The target is a hydrophobin from an unclassified Pseudogymnoascus, one of a family of small fungal proteins that assemble at water–air boundaries. Its binding site is a largely nonpolar patch of strands and loops, rich in leucine and proline, with an aspartate and an arginine alongside.

Target sequence: MRTSIILAAVALLTPSLAAYTCPSSLGPLNTPKCCVGYSEIDCTDPSEAPKNFSDFLRLCGEANGKDPNCCLVLPGTNSVADCRPAPVTLD

The starting design is a 65-residue helical minibinder: SEEEREEILKYLLEIGKASKEAGWSRREIRRIFRNILRELAKNEGLSPKFARDVYRSAVRQFLRQ

In the binder's first helix, Y11 lies against target L74 and P75, and I15 against target P28 and L72. W24, in the following loop, covers target L26, P28 and L29. The second helix adds nonpolar contacts through I32, I36 and L40, hydrogen bonds through N35 and N43, and a salt bridge from E28 to target R84. All structures and binding effects here come from a computer model, not from measurement. Mutations are always in the binder, and each variant is built on the running best.

The first variant combines W24→N, N35→F and E39→S. W24 sits on target L26, P28 and L29, N35 hydrogen-bonds to target D82 and the backbone of A81, and E39 rests on that same alanine. The variant scores far below the starting design. It cannot be placed reliably on the target, so its contacts are unknown. Losing both an aromatic ring and hydrogen bonds is a plausible cause.

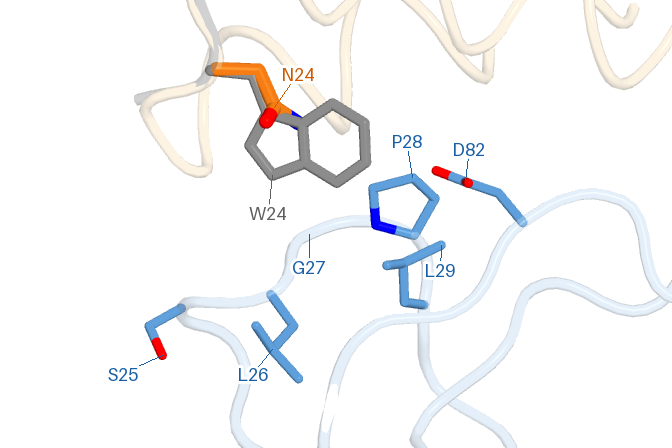
W24→N overlaid on the earlier pose, with the old side chain gray, the new one orange and target residues, including L26, P28 and L29, blue. Dashes in these pictures mark polar contacts in a single prediction; the description keeps to bonds found in a majority of the models.

Y11→S and A22→I both alter helix 1, where Y11 meets target L74 and P75 and A22 grazes target S24, S25 and G27. Predicted binding is much weaker, again without a dependable pose. Serine may leave the leucine and proline uncovered, or isoleucine may crowd the target.

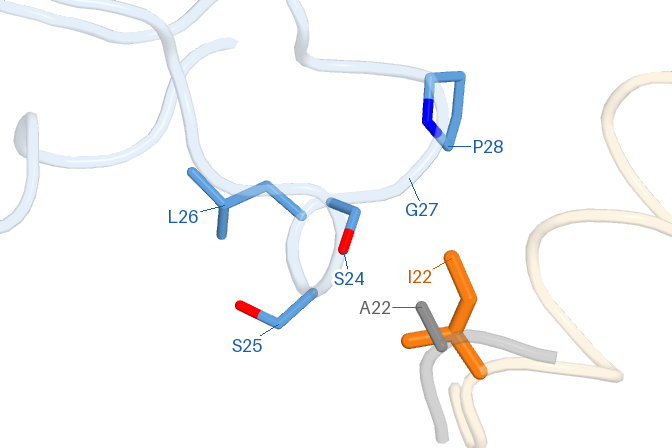
A22→I beside target residues S24 through P28.

Next come I15→L and N43→L. I15 contacts target P28 and L72, while N43 hydrogen-bonds to target S79. This pair comes out behind in the prediction. L15 keeps both partners, L43 only brushes target L74, T77 and S79, and binder Y11 loses its contact with target L74. Altered branching at position 15 may shift helix 1, though neither mutation is tested alone.

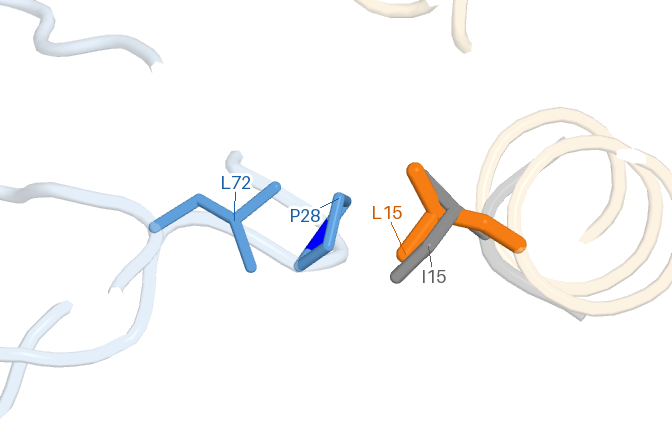
I15→L with target P28 and L72.

S19→A changes a helix 1 serine that just reaches target P28, and A51→V changes a helix 3 residue with no lasting target contact. The predicted effect is positive, and this becomes the running best. A19 now settles against target P28, while V51 stays out of the interface. A methyl group probably suits the proline ring better than a hydroxyl does, although V51 may also contribute.

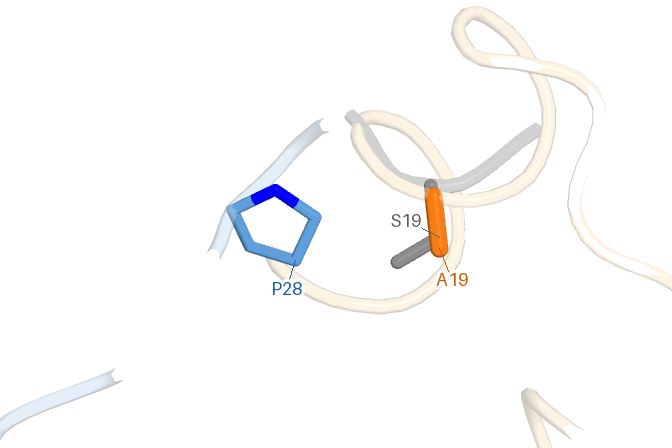
S19→A next to target P28.

The next variant carries A18→Q, I32→L and N43→L. Beforehand, A18 touches target P28, I32 touches target L72 and D82, and N43 bonds to target S79. It scores above the running best, and all three mutations are kept. Q18 stays on target P28, L32 retains only target D82, and L43 lies against target T77. Binder W24 trades target P28 for R84, and binder N35 loses its backbone hydrogen bond. Leucine against the threonine's methyl group may help, but N43→L also appears in a weaker variant, so it cannot be given the credit.

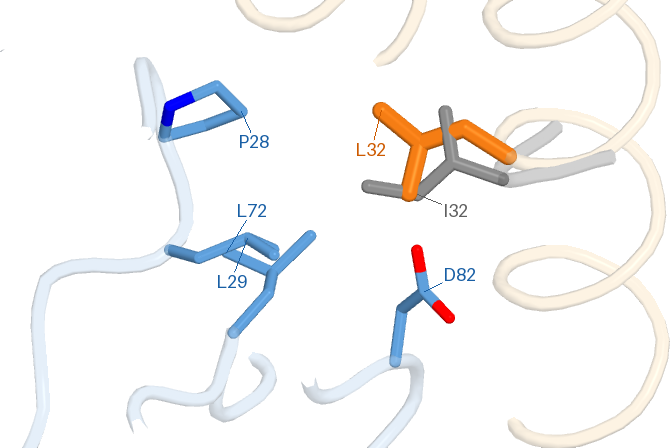
I32→L among target P28, L29, L72 and D82.

A19→M lengthens the side chain resting on target P28. Predicted binding is weaker. M19 still contacts the proline, but helix 2 rearranges its contacts: R31 gains a salt bridge to target D82, L32 reaches target L72, N35 regains its backbone bond, and E39 leaves target A81. These changes do not explain the decline, but the space by the proline may favor a small residue.

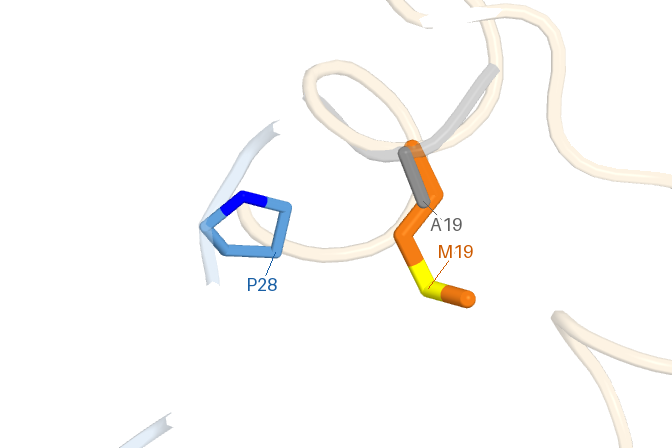
A19→M at target P28, with the old binder overlaid on the new pose.

L9→I alters a helix 1 residue that has no steady partner on the target. The variant comes out ahead in the prediction and is carried forward. I9 has no partner either, so any benefit is presumably indirect, perhaps through the packing of the binder's helices.

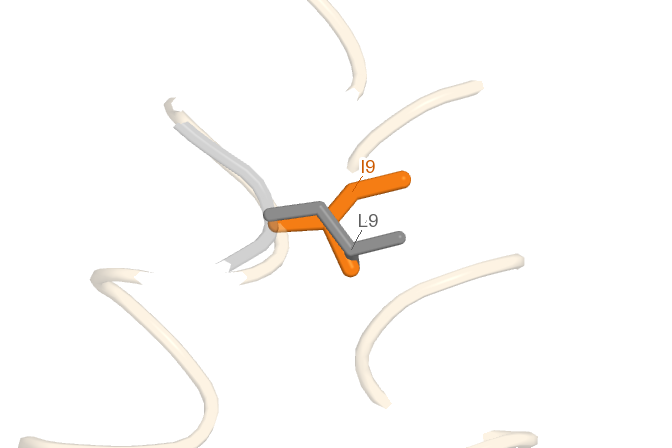
L9→I, with no target residue near enough to show.

I15→M, A19→E and N35→I are made together. I15 and A19 share target P28, I15 also meets target L72, and N35 hydrogen-bonds to target D82. The predicted effect is strongly negative, and no trustworthy pose emerges. A charge beside the proline, a more flexible residue at 15 and the loss of the aspartate's partner could each be responsible.

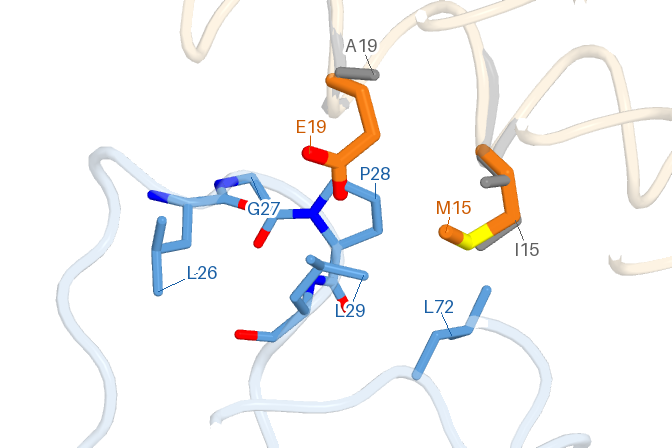
I15→M and A19→E overlaid on the earlier pose, near target P28, L29 and L72.

W24→N returns, now paired with N35→T. At this stage W24 lies on target L29 and R84, and N35 bonds to target D82. The variant falls far behind in the prediction. N24 merely skims target R84, and T35 scarcely reaches target A81 and D82. Asparagine likely cannot replace the broad indole surface, and threonine may be too short for the hydrogen bond. Their separate costs are unknown.

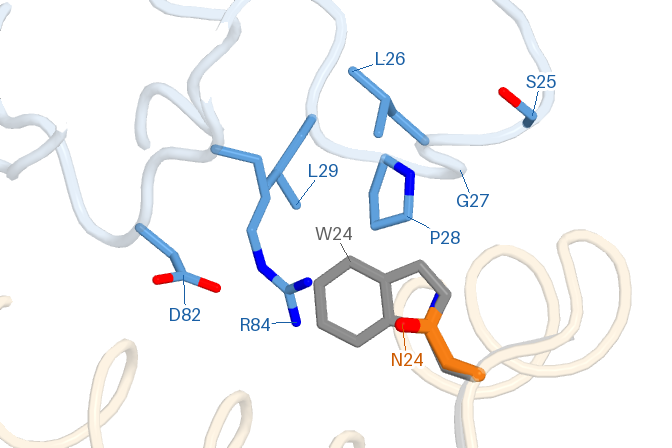
W24→N with target residues including L26, P28, L29 and R84.

E4→L and E39→A remove two glutamates, the first without a stable target contact and the second lying against target A81. Predicted binding is stronger, so both mutations join the running best. A39 keeps the contact with target A81, L4 makes none, and binder I36 loses target L74. The contacts offer no clear explanation, though less negative charge near target D82 could be favorable.

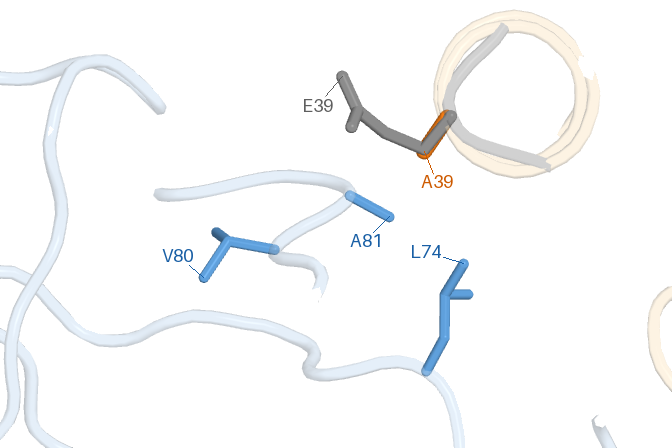
E39→A near target L74, V80 and A81, with the old binder overlaid on the new pose.

K10→D, E44→L and L63→E change one residue in each helix, none in steady contact with the target. The variant scores level with the running best and is not kept. The replacements do not engage the target either, which probably explains the tolerance.

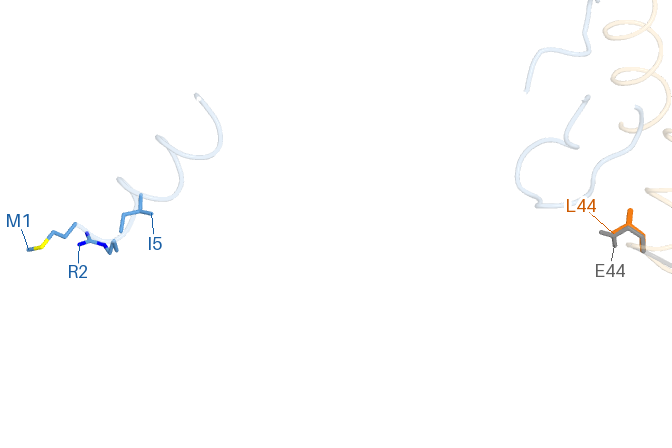
E44→L with target M1, R2 and I5.

L32→I restores the original residue where leucine contacts target D82. Predicted binding is essentially unchanged, and L32 stays. I32 reaches target L72 as well as D82, and binder W24 regains target P28. The two isomers seem to fill this space about equally well.

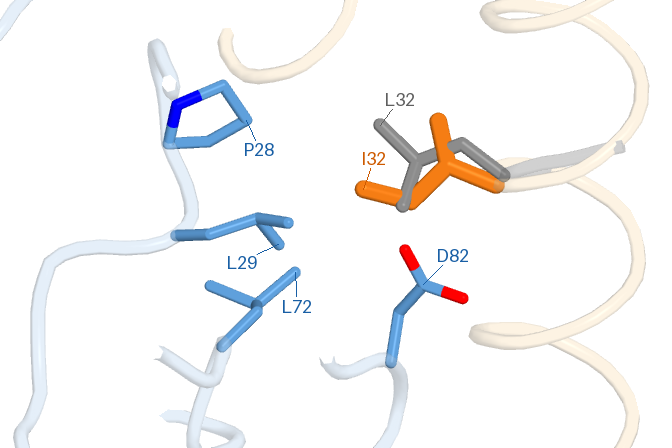
L32→I among target P28, L29, L72 and D82.

E21→N in helix 1 accompanies E44→L in helix 2, and neither glutamate has a regular target partner. The predicted effect is neutral, leaving the running best in place. Neither new residue gains a contact, suggesting that these charges matter little to the interface.

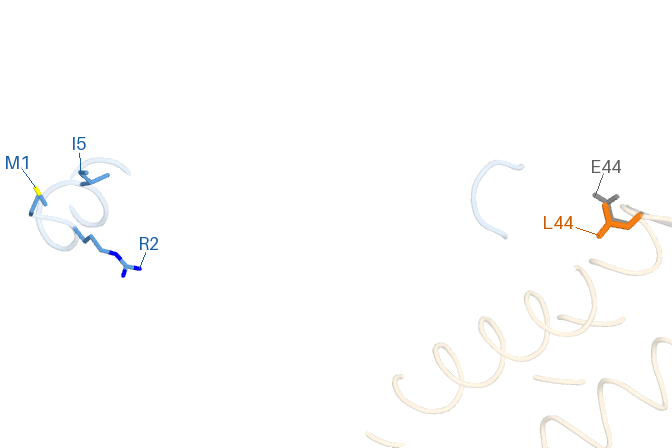
E44→L in this pairing, shown with target M1, R2 and I5.

E44→M changes the same unengaged helix 2 glutamate by itself. It comes out about even in the prediction and is not adopted. Methionine, though long and flexible, finds no lasting hold on the target.

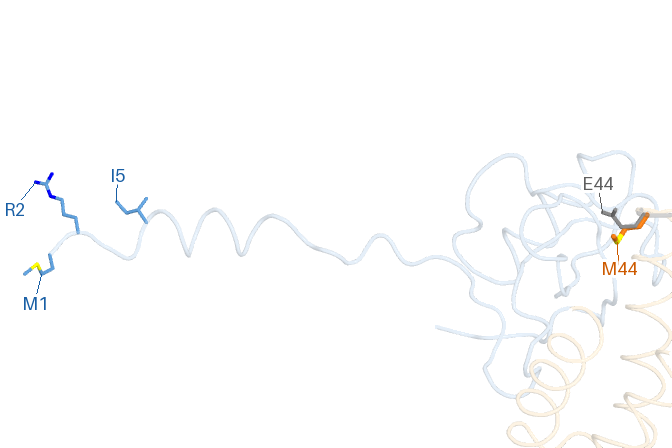
E44→M with target M1, R2 and I5.

E44→F puts an aromatic ring in place of that noncontacting glutamate. The variant scores about the same as the running best, so E44 remains. F44 also forms no steady contact, and the position appears to lie outside the working interface.

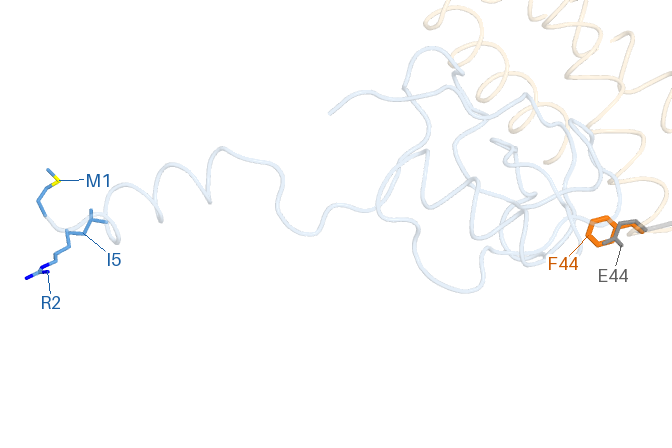
E44→F with target M1, R2 and I5.

L32→A shortens the helix 2 side chain that lies against target D82. The variant scores below the running best and is dropped. A32 hardly reaches the aspartate, although binder W24 picks up target P28 and binder I36 picks up target A81. Since leucine and isoleucine perform alike, nonpolar bulk here probably matters more than exact shape.

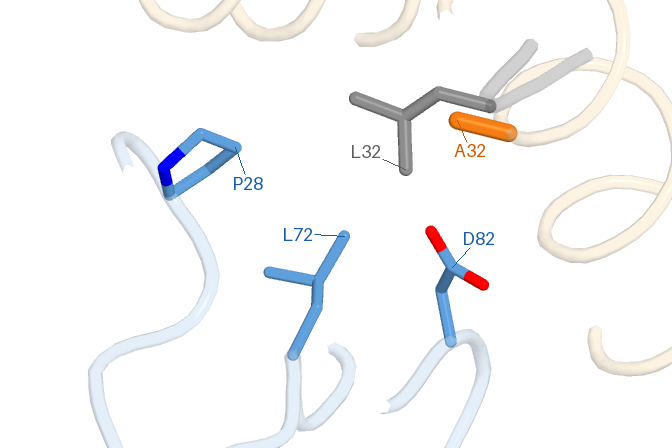
L32→A with target P28, L72 and D82.

The best design overall carries E4→L, L9→I, A18→Q, S19→A, I32→L, E39→A, N43→L and A51→V. Its predicted binding is much stronger than that of the starting design, and its interface is modelled with confidence.

Final sequence: SEELREEIIKYLLEIGKQAKEAGWSRREIRRLFRNILRALAKLEGLSPKFVRDVYRSAVRQFLRQ

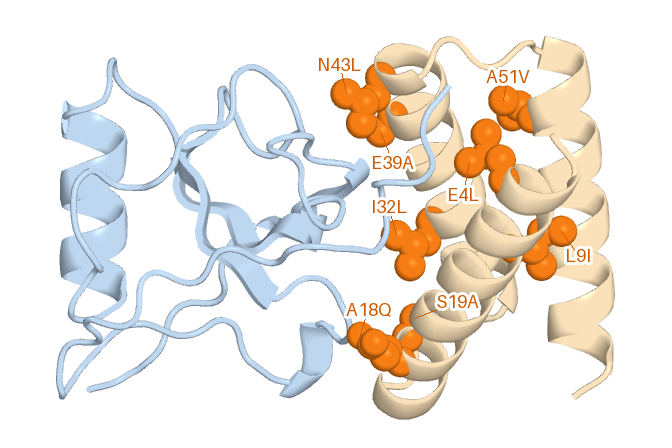
The final complex, with the target pale blue, the binder pale orange and side chains that differ from the start as orange spheres.

Against this target, the predictions favor a mostly nonpolar face built from two helices and their connecting loop. On helix 1, that means aromatic Y11 over target L74 and P75, branched I15 on target P28 and L72, and a small residue at 19, which joins Q18 against target P28. In the loop, a large ring at 24 spans target L26, L29 and R84. On helix 2, the favored arrangement has leucine or isoleucine at 32, N35 hydrogen-bonding to target D82, and nonpolar I36, A39, L40 and L43 on target L72, A81, L74 and T77, respectively.

The predictions argue against methionine at 19 and alanine at 32, and show no gain from hydrophobic residues at 44. The largest predicted losses come with replacing Y11, W24 or N35, always alongside other mutations, so the cautious choice is to preserve all three.